# Fitting a minibinder to a bacterial response regulator

The site on this bacterial response regulator posed a problem of mixed chemistry. Its helices presented nonpolar side chains, while the adjoining loops carried acidic groups, a lysine and backbone atoms available for hydrogen bonding. A binder covering such a surface displaces water from both kinds of group, which is favorable for hydrocarbon but costly for polar atoms left without partners.

Target sequence: MNKILIVDDEKAIRDVLSDTLSFLGYEVTVASSGHEGFSLFLNDSFGLVFTDMHMPGMDGWSLARRIKDKSPNTPVVLITGSEKETVMKKLKGSFVDTVLFKPACLEDIQKTVQRLLHSRALTRRGTPSVSDSVSSQRYMKAEEQ

Starting minibinder, 74 residues: RKSFKERFEELIEEYSAEDEEAAEFAAEYKDKLDEVVRENGGGPFSRKSQFTIASLLWELTQYFYMIRRRRRRQ

Folding the sequences together gives this model.
Amino acid sequence: MNKILIVDDEKAIRDVLSDTLSFLGYEVTVASSGHEGFSLFLNDSFGLVFTDMHMPGMDGWSLARRIKDKSPNTPVVLITGSEKETVMKKLKGSFVDTVLFKPACLEDIQKTVQRLLHSRALTRRGTPSVSDSVSSQRYMKAEEQ
Amino acid sequence: RKSFKERFEELIEEYSAEDEEAAEFAAEYKDKLDEVVRENGGGPFSRKSQFTIASLLWELTQYFYMIRRRRRRQ
């Protein structure tokens, strides 16, 4: 399945990421809030969900939990500009599969999408994610210029 | 629907108006865009050139809105 849901309250982020993933051949649906995102999720099938961390109302952590309650196999990627250490502490026990720190480069997004859409057998695996050194660098803030 | 280049040019213009630091940063991205345009040589952008433009646009978009988000947290 190559259908992706993008949830972000910032229109420019939604539009650019959506158009970029569409250019790469994915079918993309966008939502401007956690509530809209969850409603769309309930009414369609998605292979991957991208969500911003901070959103009014239902935030990205809450959205991830609700999605996993309904579909444990659906990967959820959190994209955040927050401090790495703070996020990594909360990631423990969360329902988020991967974190990308803003600014996340397009190559990292593409690799993450390819990995997670082809990785359905990895549901509930916990954390084999640190075995890839390139992936470790991507979970950090994109390198400064 | 606007092209990646059109969106990039609009964002560069918007970001340049924020302040002098932003304008210098946007100018760096404008130079990168101009290089892609020169290397393409005219006509329709190749798929590789479109990907490069999209990558630069996505990068600049994130920087711009990260700066705006910090300002809103006053």
């Amino acid at each position: 399945m190559n259908k992706i849901l993008i949830v972000d309250d910032e229109k420019a982020i939604r539009d650019v990421l959506s158009d970029t993933l569409s250019f790469l051949g994915y079918e993309v649906t966008v939502a401007s809030s956690g509530h809209e995102g969850f409603s769309l999720f309930l009414n369609d099938s998605f292979g991957l969900v991208f969500t911003d961390m901070h959103m009014p109302g239902m935030d990205g952590w809450s959205l991830a939990r609700r999605i996993k309650d309904k579909s444990p196999n659906t990967p959820v990627v959190l994209i955040t500009g927050s401090e790495k250490e703070t996020v990594m502490k909360k990631l423990k026990g969360s329902f988020v599969d991967t974190v990308l720190f803003k600014p996340a480069c397009l190559e990292d997004i593409q690799k993450t999408v390819q990995r997670l859409l082809h990785s359905r057998a990895l549901t509930r695996r916990g954390t084999p994610s640190v075995s890839d050194s390139v992936s470790s660098q991507r979970y950090m803030k994109a390198e400064e210029q | 629907r606007k092209s990646f280049k059109e969106r990039f040019e609009e964002l560069i213009e918007e970001y340049s108006a924020e302040d002098e630091e932003a304008a210098e940063f946007a100018a760096e991205y404008k130079d990168k865009l101009d290089e892609v345009v020169r290397e393409n040589g005219g006509g329709p952008f190749s798929r590789k050139s479109q990907f490069t433009i999209a990558s630069l646009l996505w990068e600049l978009t994130q920087y711009f809105y990260m700066i705006r988000r910090r300002r809103r947290r006053q």

All structures and binding outcomes here were predicted by computation, and none was measured. In the starting model, the binder's third helix supplied most of the interface, with help from its first. Each mutant was built from, and compared with, the best design so far, called the working design.

## 1. Mutant E39R

With E39R introduced, the predicted affinity held steady. Position 39, in the binder's second helix, made no lasting contact with the target as either glutamate or arginine, which probably explained why reversing its charge mattered little. The change was not kept.

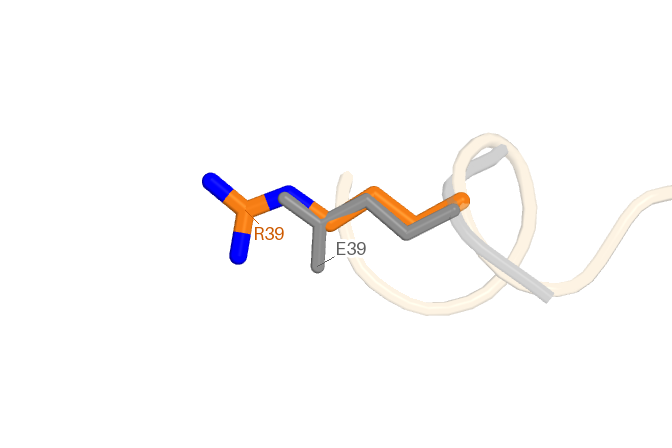
E39R, with no target residue near enough to draw; close-ups show the old side chain in gray, the new one in orange and any target residues in blue. Throughout, dashed lines are the polar contacts of just the one model drawn; the description keeps to bonds found in a majority of the models.

## 2. Mutant F25P

Swapping in F25P gave a weaker predicted binder. Neither residue at this second-helix position engaged the target, yet binder Tyr63 lost its contact with target Pro103, and binder Tyr65 with target Ala12. Proline lacks the amide hydrogen that a helix uses, so it may have disturbed the fold supporting the interface. The change was discarded.

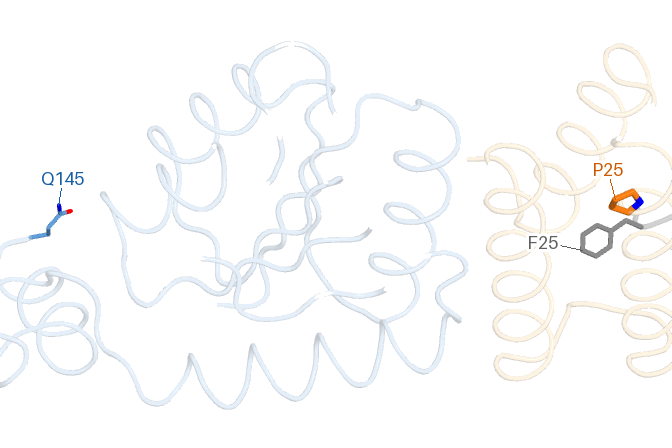
F25P, shown with target Gln145.

## 3. Mutant F4Q, Y63H, Y65Q

With F4Q, Y63H and Y65Q installed, the mutant was predicted to be an equivalent binder. In the first helix, Gln4 gave up the phenylalanine's packing against target Asp19, Thr20 and Phe23. In the third, His63 still rested on target Pro103. Gln65 left target Ala12 for Ile13 and hydrogen-bonded to target Asp8, Glu10 and Lys102, while binder Arg68 gained a salt bridge to that glutamate. The new polar contacts may have offset the lost packing. The starting sequence remained the working design.

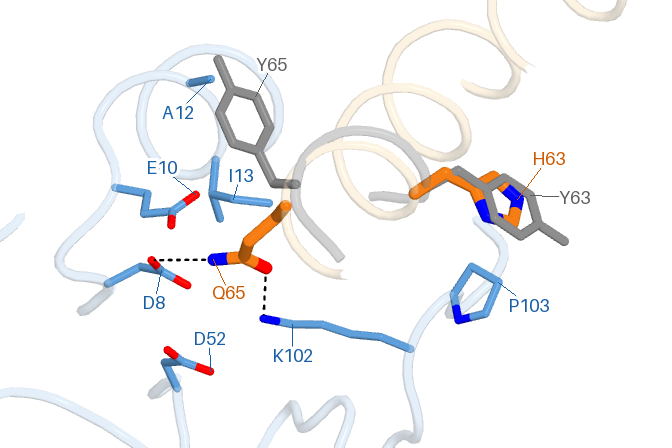
Y65Q and Y63H, with target residues including Asp8, Glu10, Lys102 and Pro103.

## 4. Mutant F25V, F64M, Y65V

The result of F25V, F64M and Y65V was improved predicted binding. Positions 25 and 64 had no persistent target contact before or after. At position 65, tyrosine had lain against target Glu10 and Ala12, whereas valine met Glu10 and Ile13. Binder Arg69 also gained a salt bridge to target Glu10. The smaller side chain plausibly suited the isoleucine and gave the arginine better access to the acidic loop, although no single change could be credited. All three entered the working design.

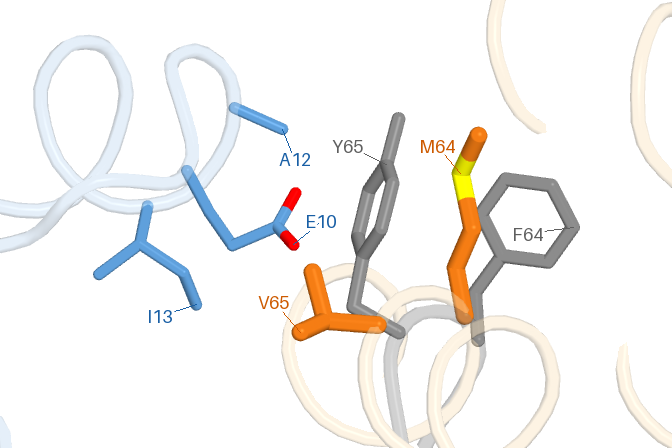
Y65V and F64M, with target Glu10, Ala12 and Ile13.

## 5. Mutant F4I, R47Y, R69Y

After F4I, R47Y and R69Y, the binder showed a loss in computed affinity. Arg69, in the third helix, had formed salt bridges with target Asp8, Asp9, Glu10 and Asp52, but the neutral tyrosine found no stable partner. Tyr47 still packed against target Phe23 but lacked the arginine's hydrogen bond to its backbone, and Ile4 lost touch with target Thr20. Binder Phe51 gained contacts with target Phe23 and Glu107. Removing a positive charge from the acidic cluster was a likely cause of the decline, though it was not tested alone. None of the changes was retained.

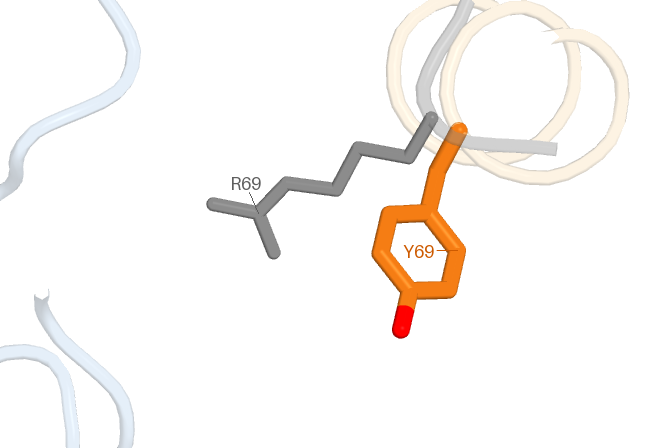
R69Y, with the old binder laid onto the new pose and no target residue near enough to draw.

## 6. Mutant W58L

With W58L in place, the binder was predicted to outperform the working design. Trp58, midway along the third helix, had contacted target Ile13, Val16, Leu17, Leu106 and Ile109 and hydrogen-bonded to the backbone of Ala104. Leucine kept only Val16, Leu17 and Leu106, and binder Thr61 lost target Ile13.

In return, binder Phe51 gained packing against target Phe23 and Glu107, and binder Ser55 formed a hydrogen bond to the backbone of target Leu106. The compact leucine may have let the helix settle more favorably, so that a residue with fewer contacts of its own served the whole interface better. W58L was carried forward.

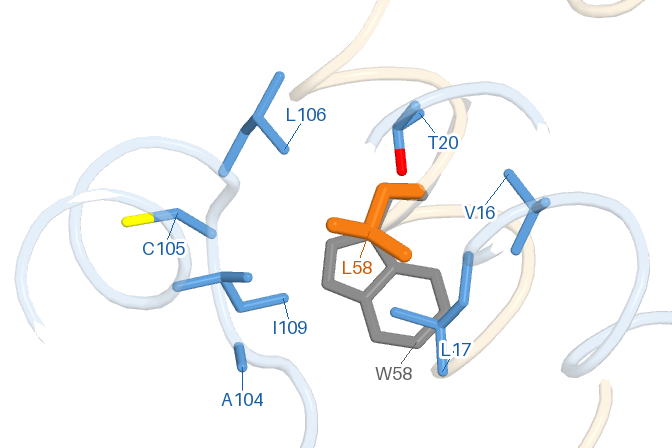
W58L, with target residues including Val16, Leu17, Ala104 and Leu106.

## 7. Mutant M66E

With M66E introduced, the modelled affinity stayed about level. Met66, in the third helix, had leaned against target Lys102. A glutamate might have paired with that lysine, but it made no consistent target contact. The methionine's packing therefore appeared to contribute little, and the working design was unchanged.

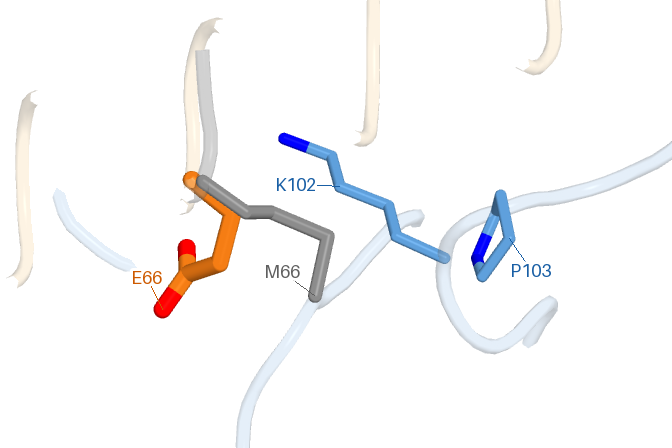
M66E, with target Lys102 and Pro103.

## 8. Mutant F51V, L58T, R69K

Swapping in F51V, L58T and R69K left predicted binding much like that of the working design. Phe51 had spanned target Phe23, Leu24, Leu106, Glu107 and Gln110, while valine reached only Leu24. Thr58 traded the leucine's nonpolar contacts for a hydrogen bond to target Thr20, which binder Ala54 now also touched. Lys69 preserved the salt bridges to target Asp9, Glu10 and Asp52. The new contacts may have compensated for the smaller side chains, but the set was not adopted.

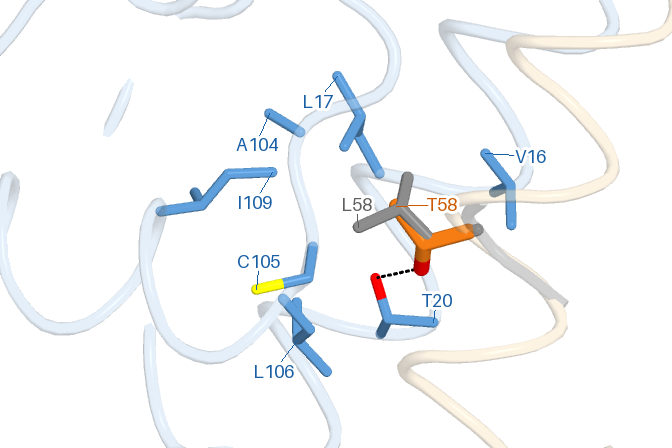
L58T, with target residues including Val16, Leu17, Thr20 and Leu106.

## 9. Mutant F51L, E59K, R72L

With F51L, E59K and R72L installed in the third helix, the mutant was predicted to be an inferior binder. Leu51 held target Phe23 and Leu24 but lost Leu106, Glu107 and Gln110. Lys59 kept the glutamate's contact with target Cys105 and added Pro103, while Leu72 lost a marginal contact with target Glu10. Although some packing appeared elsewhere, binder Ser55 lost its hydrogen bond. A looser hold around target Leu106 was one possible explanation. The changes were dropped.

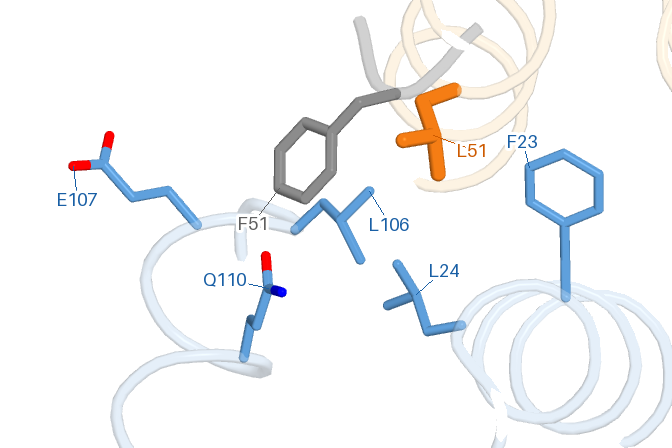
F51L, with target Phe23, Leu24, Leu106, Glu107 and Gln110.

## 10. Mutant L58Y

The result of L58Y was poorer predicted binding. Tyrosine kept the leucine's partners and added target Ile13 and Ala104. Its neighbors rearranged: binder Phe51 lost target Phe23, binder Thr61 moved from target Val16 to Ile13, and binder Met66 left target Lys102, joining binder Tyr63 against target Tyr139. The ring seemed to win its contacts at the expense of the helix's overall fit. Leu58 stayed.

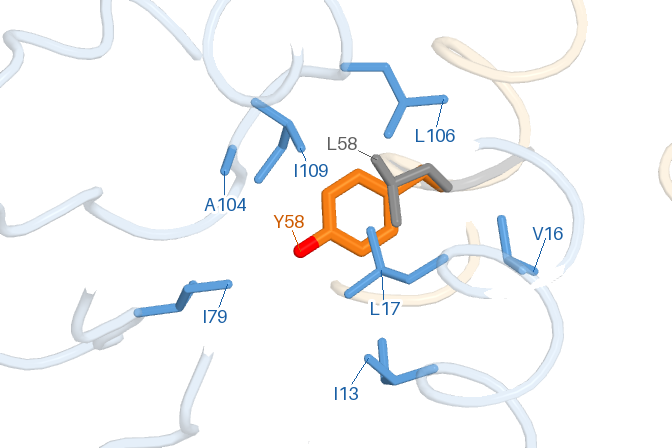
L58Y, with the old binder laid onto the new pose and target residues including Ile13, Val16, Leu17, Ala104 and Leu106.

## 11. Mutant L58H

After L58H, the binder showed a large loss in predicted affinity. Histidine touched target Val16 and Leu17 and, like the original tryptophan, hydrogen-bonded to the backbone of Ala104. It lost target Leu106, however, and binder Phe51 again parted from target Phe23. Placing a polar ring among hydrocarbon side chains probably cost more in desolvation than the hydrogen bond repaid. The change was rejected.

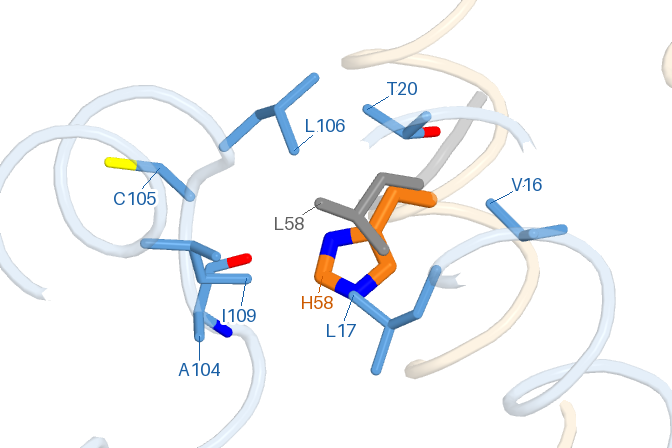
L58H, with target residues including Val16, Leu17, Ala104 and Leu106.

## 12. Mutant R1Q, F51W, R72M

With R1Q, F51W and R72M in place, the binder was predicted to underperform the working design. The amino-terminal residue had no stable target contact in either form, and Met72 gave up only a glancing approach to target Glu10. Trp51 retained target Phe23, Leu106 and Glu107 but lost Leu24 and Gln110. The larger ring may have fitted this patch less well, although its effect was not isolated. The working design stood.

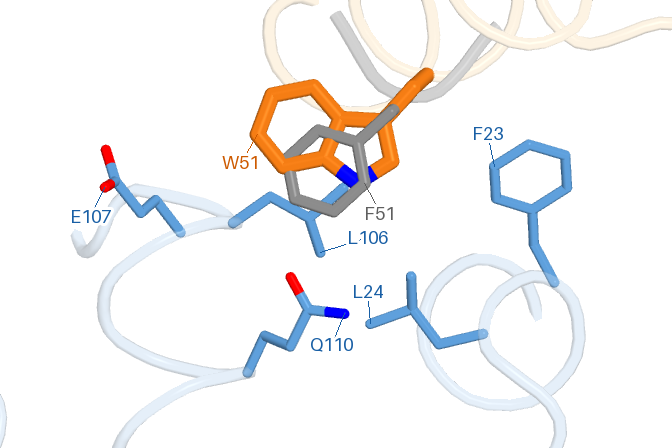
F51W, with target Phe23, Leu24, Leu106, Glu107 and Gln110.

## 13. Mutant G43K

With G43K introduced, the computed affinity was essentially unchanged. Neither glycine nor lysine in this binder loop engaged the target. Binder Gln62 picked up a contact with target Lys102, without evident benefit, and the glycine was retained.

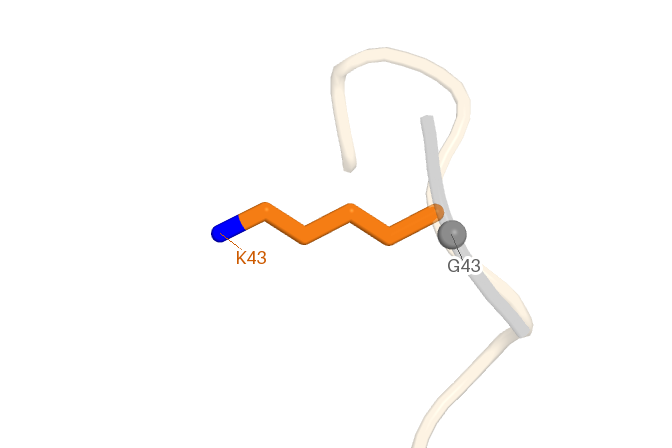
G43K, with no target residue close enough to appear.

## 14. Mutant S55W

Swapping in S55W produced a weaker binder in the prediction. Ser55, in the third helix, had both packed against target Leu106 and hydrogen-bonded to its backbone. Tryptophan spread over target Cys105, Leu106 and Glu107 without that bond, and binder Phe51 lost target Glu107 and Gln110. The bulky ring apparently crowded its neighbor a helical turn away while removing a useful polar contact. Ser55 was kept.

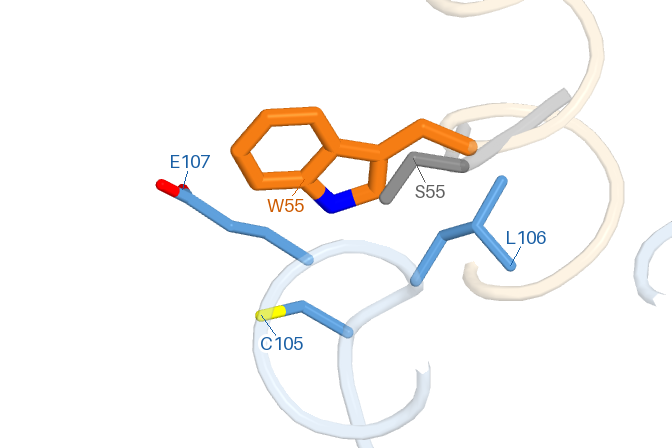
S55W, with target Cys105, Leu106 and Glu107.

## 15. Mutant E13A

With E13A installed, the mutant was expected to bind about as well as the working design. This position in the binder's first helix had no regular target partner as glutamate or alanine, consistent with the neutral result. Binder Gln62 again gained contact with target Lys102. The change was not carried forward.

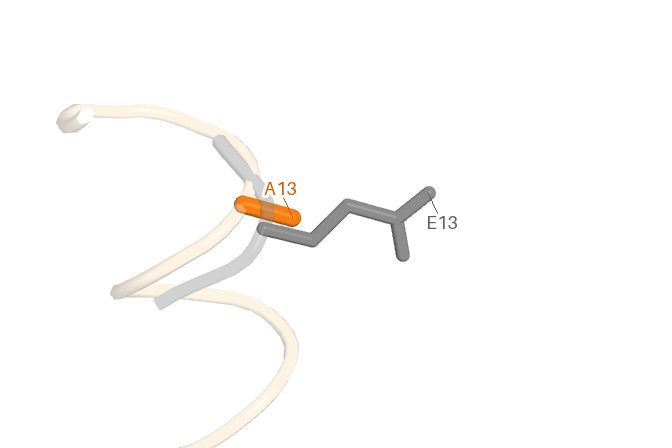
E13A, with no target residue within drawing distance.

## 16. Mutant F4Y, R7Y, E59G

The result of F4Y, R7Y and E59G was much poorer predicted binding. Tyr4 only grazed target Asp19 and Thr20 and lost Phe23, Tyr7 lacked the salt bridge to target Asp19, and Gly59 no longer touched target Cys105. Binder Phe51 also lost target Gln110, and binder Ser55 its hydrogen bond, though new packing appeared at target Pro103 and Ala104. Glycine may have destabilized the third helix just as the first lost its grip, but these effects could not be separated. All three changes were discarded.

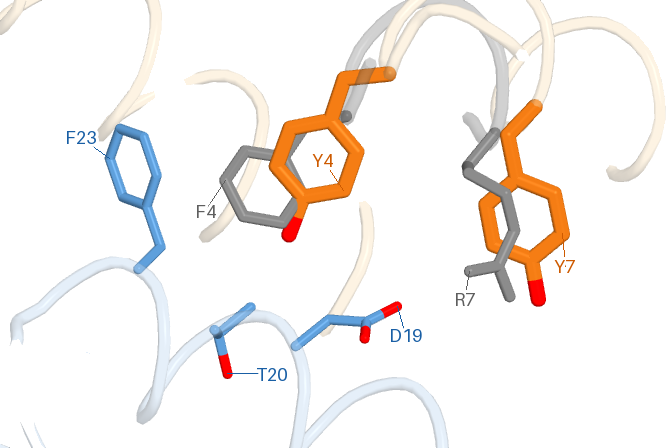
F4Y and R7Y, with target Asp19, Thr20 and Phe23.

## 17. Mutant R7Q

After R7Q, the binder showed parity with the working design in predicted affinity. Glutamine replaced the salt bridge to target Asp19 with a hydrogen bond, suggesting that a neutral polar partner sufficed there. Arg7 was retained.

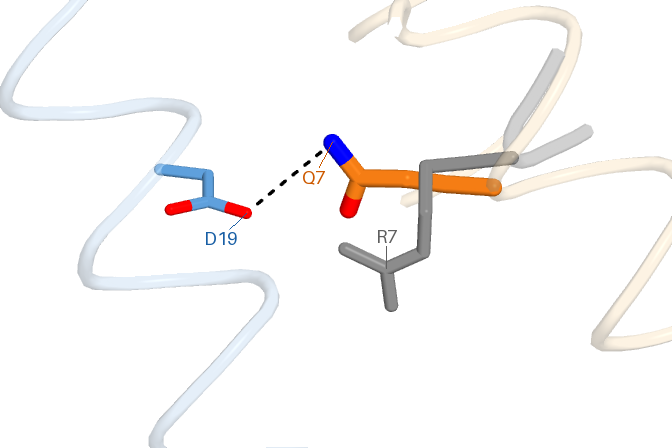
R7Q, with target Asp19.

## The final design and what the target favored

The best design combined F25V, W58L, F64M and Y65V. It was predicted to bind far better than the starting design, and its interface was modelled with confidence.

Final sequence: RKSFKERFEELIEEYSAEDEEAAEVAAEYKDKLDEVVRENGGGPFSRKSQFTIASLLLELTQYMVMIRRRRRRQ

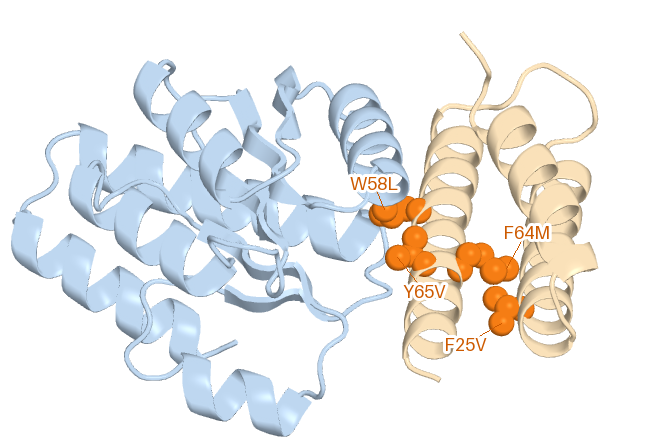
The final complex, with the target in pale blue, the binder in pale orange and side chains that differ from the start as orange spheres.

The predictions favored a helix laid across the target's nonpolar patch with compact side chains at its center. At binder position 58, leucine against target Val16, Leu17 and Leu106 surpassed tryptophan, tyrosine and especially histidine. At position 55, a serine able to bond to the target backbone was preferred to tryptophan. Binder Phe51 linked the target surfaces around Phe23 and Leu106. Mutants containing leucine or tryptophan there fared worse, although valine was tolerated alongside Thr58 and Lys69.

Toward the acidic loops, where the evidence came from combined changes, the predictions favored valine at binder position 65 and arginine or lysine at 69, facing target Asp9, Glu10 and Asp52. Target Asp19 accepted either arginine or glutamine at binder position 7. The features to avoid were aromatic rings at binder position 58, bulk at 55, proline within the supporting helix and, less certainly, glycine at 59 or loss of the positive charge at 69.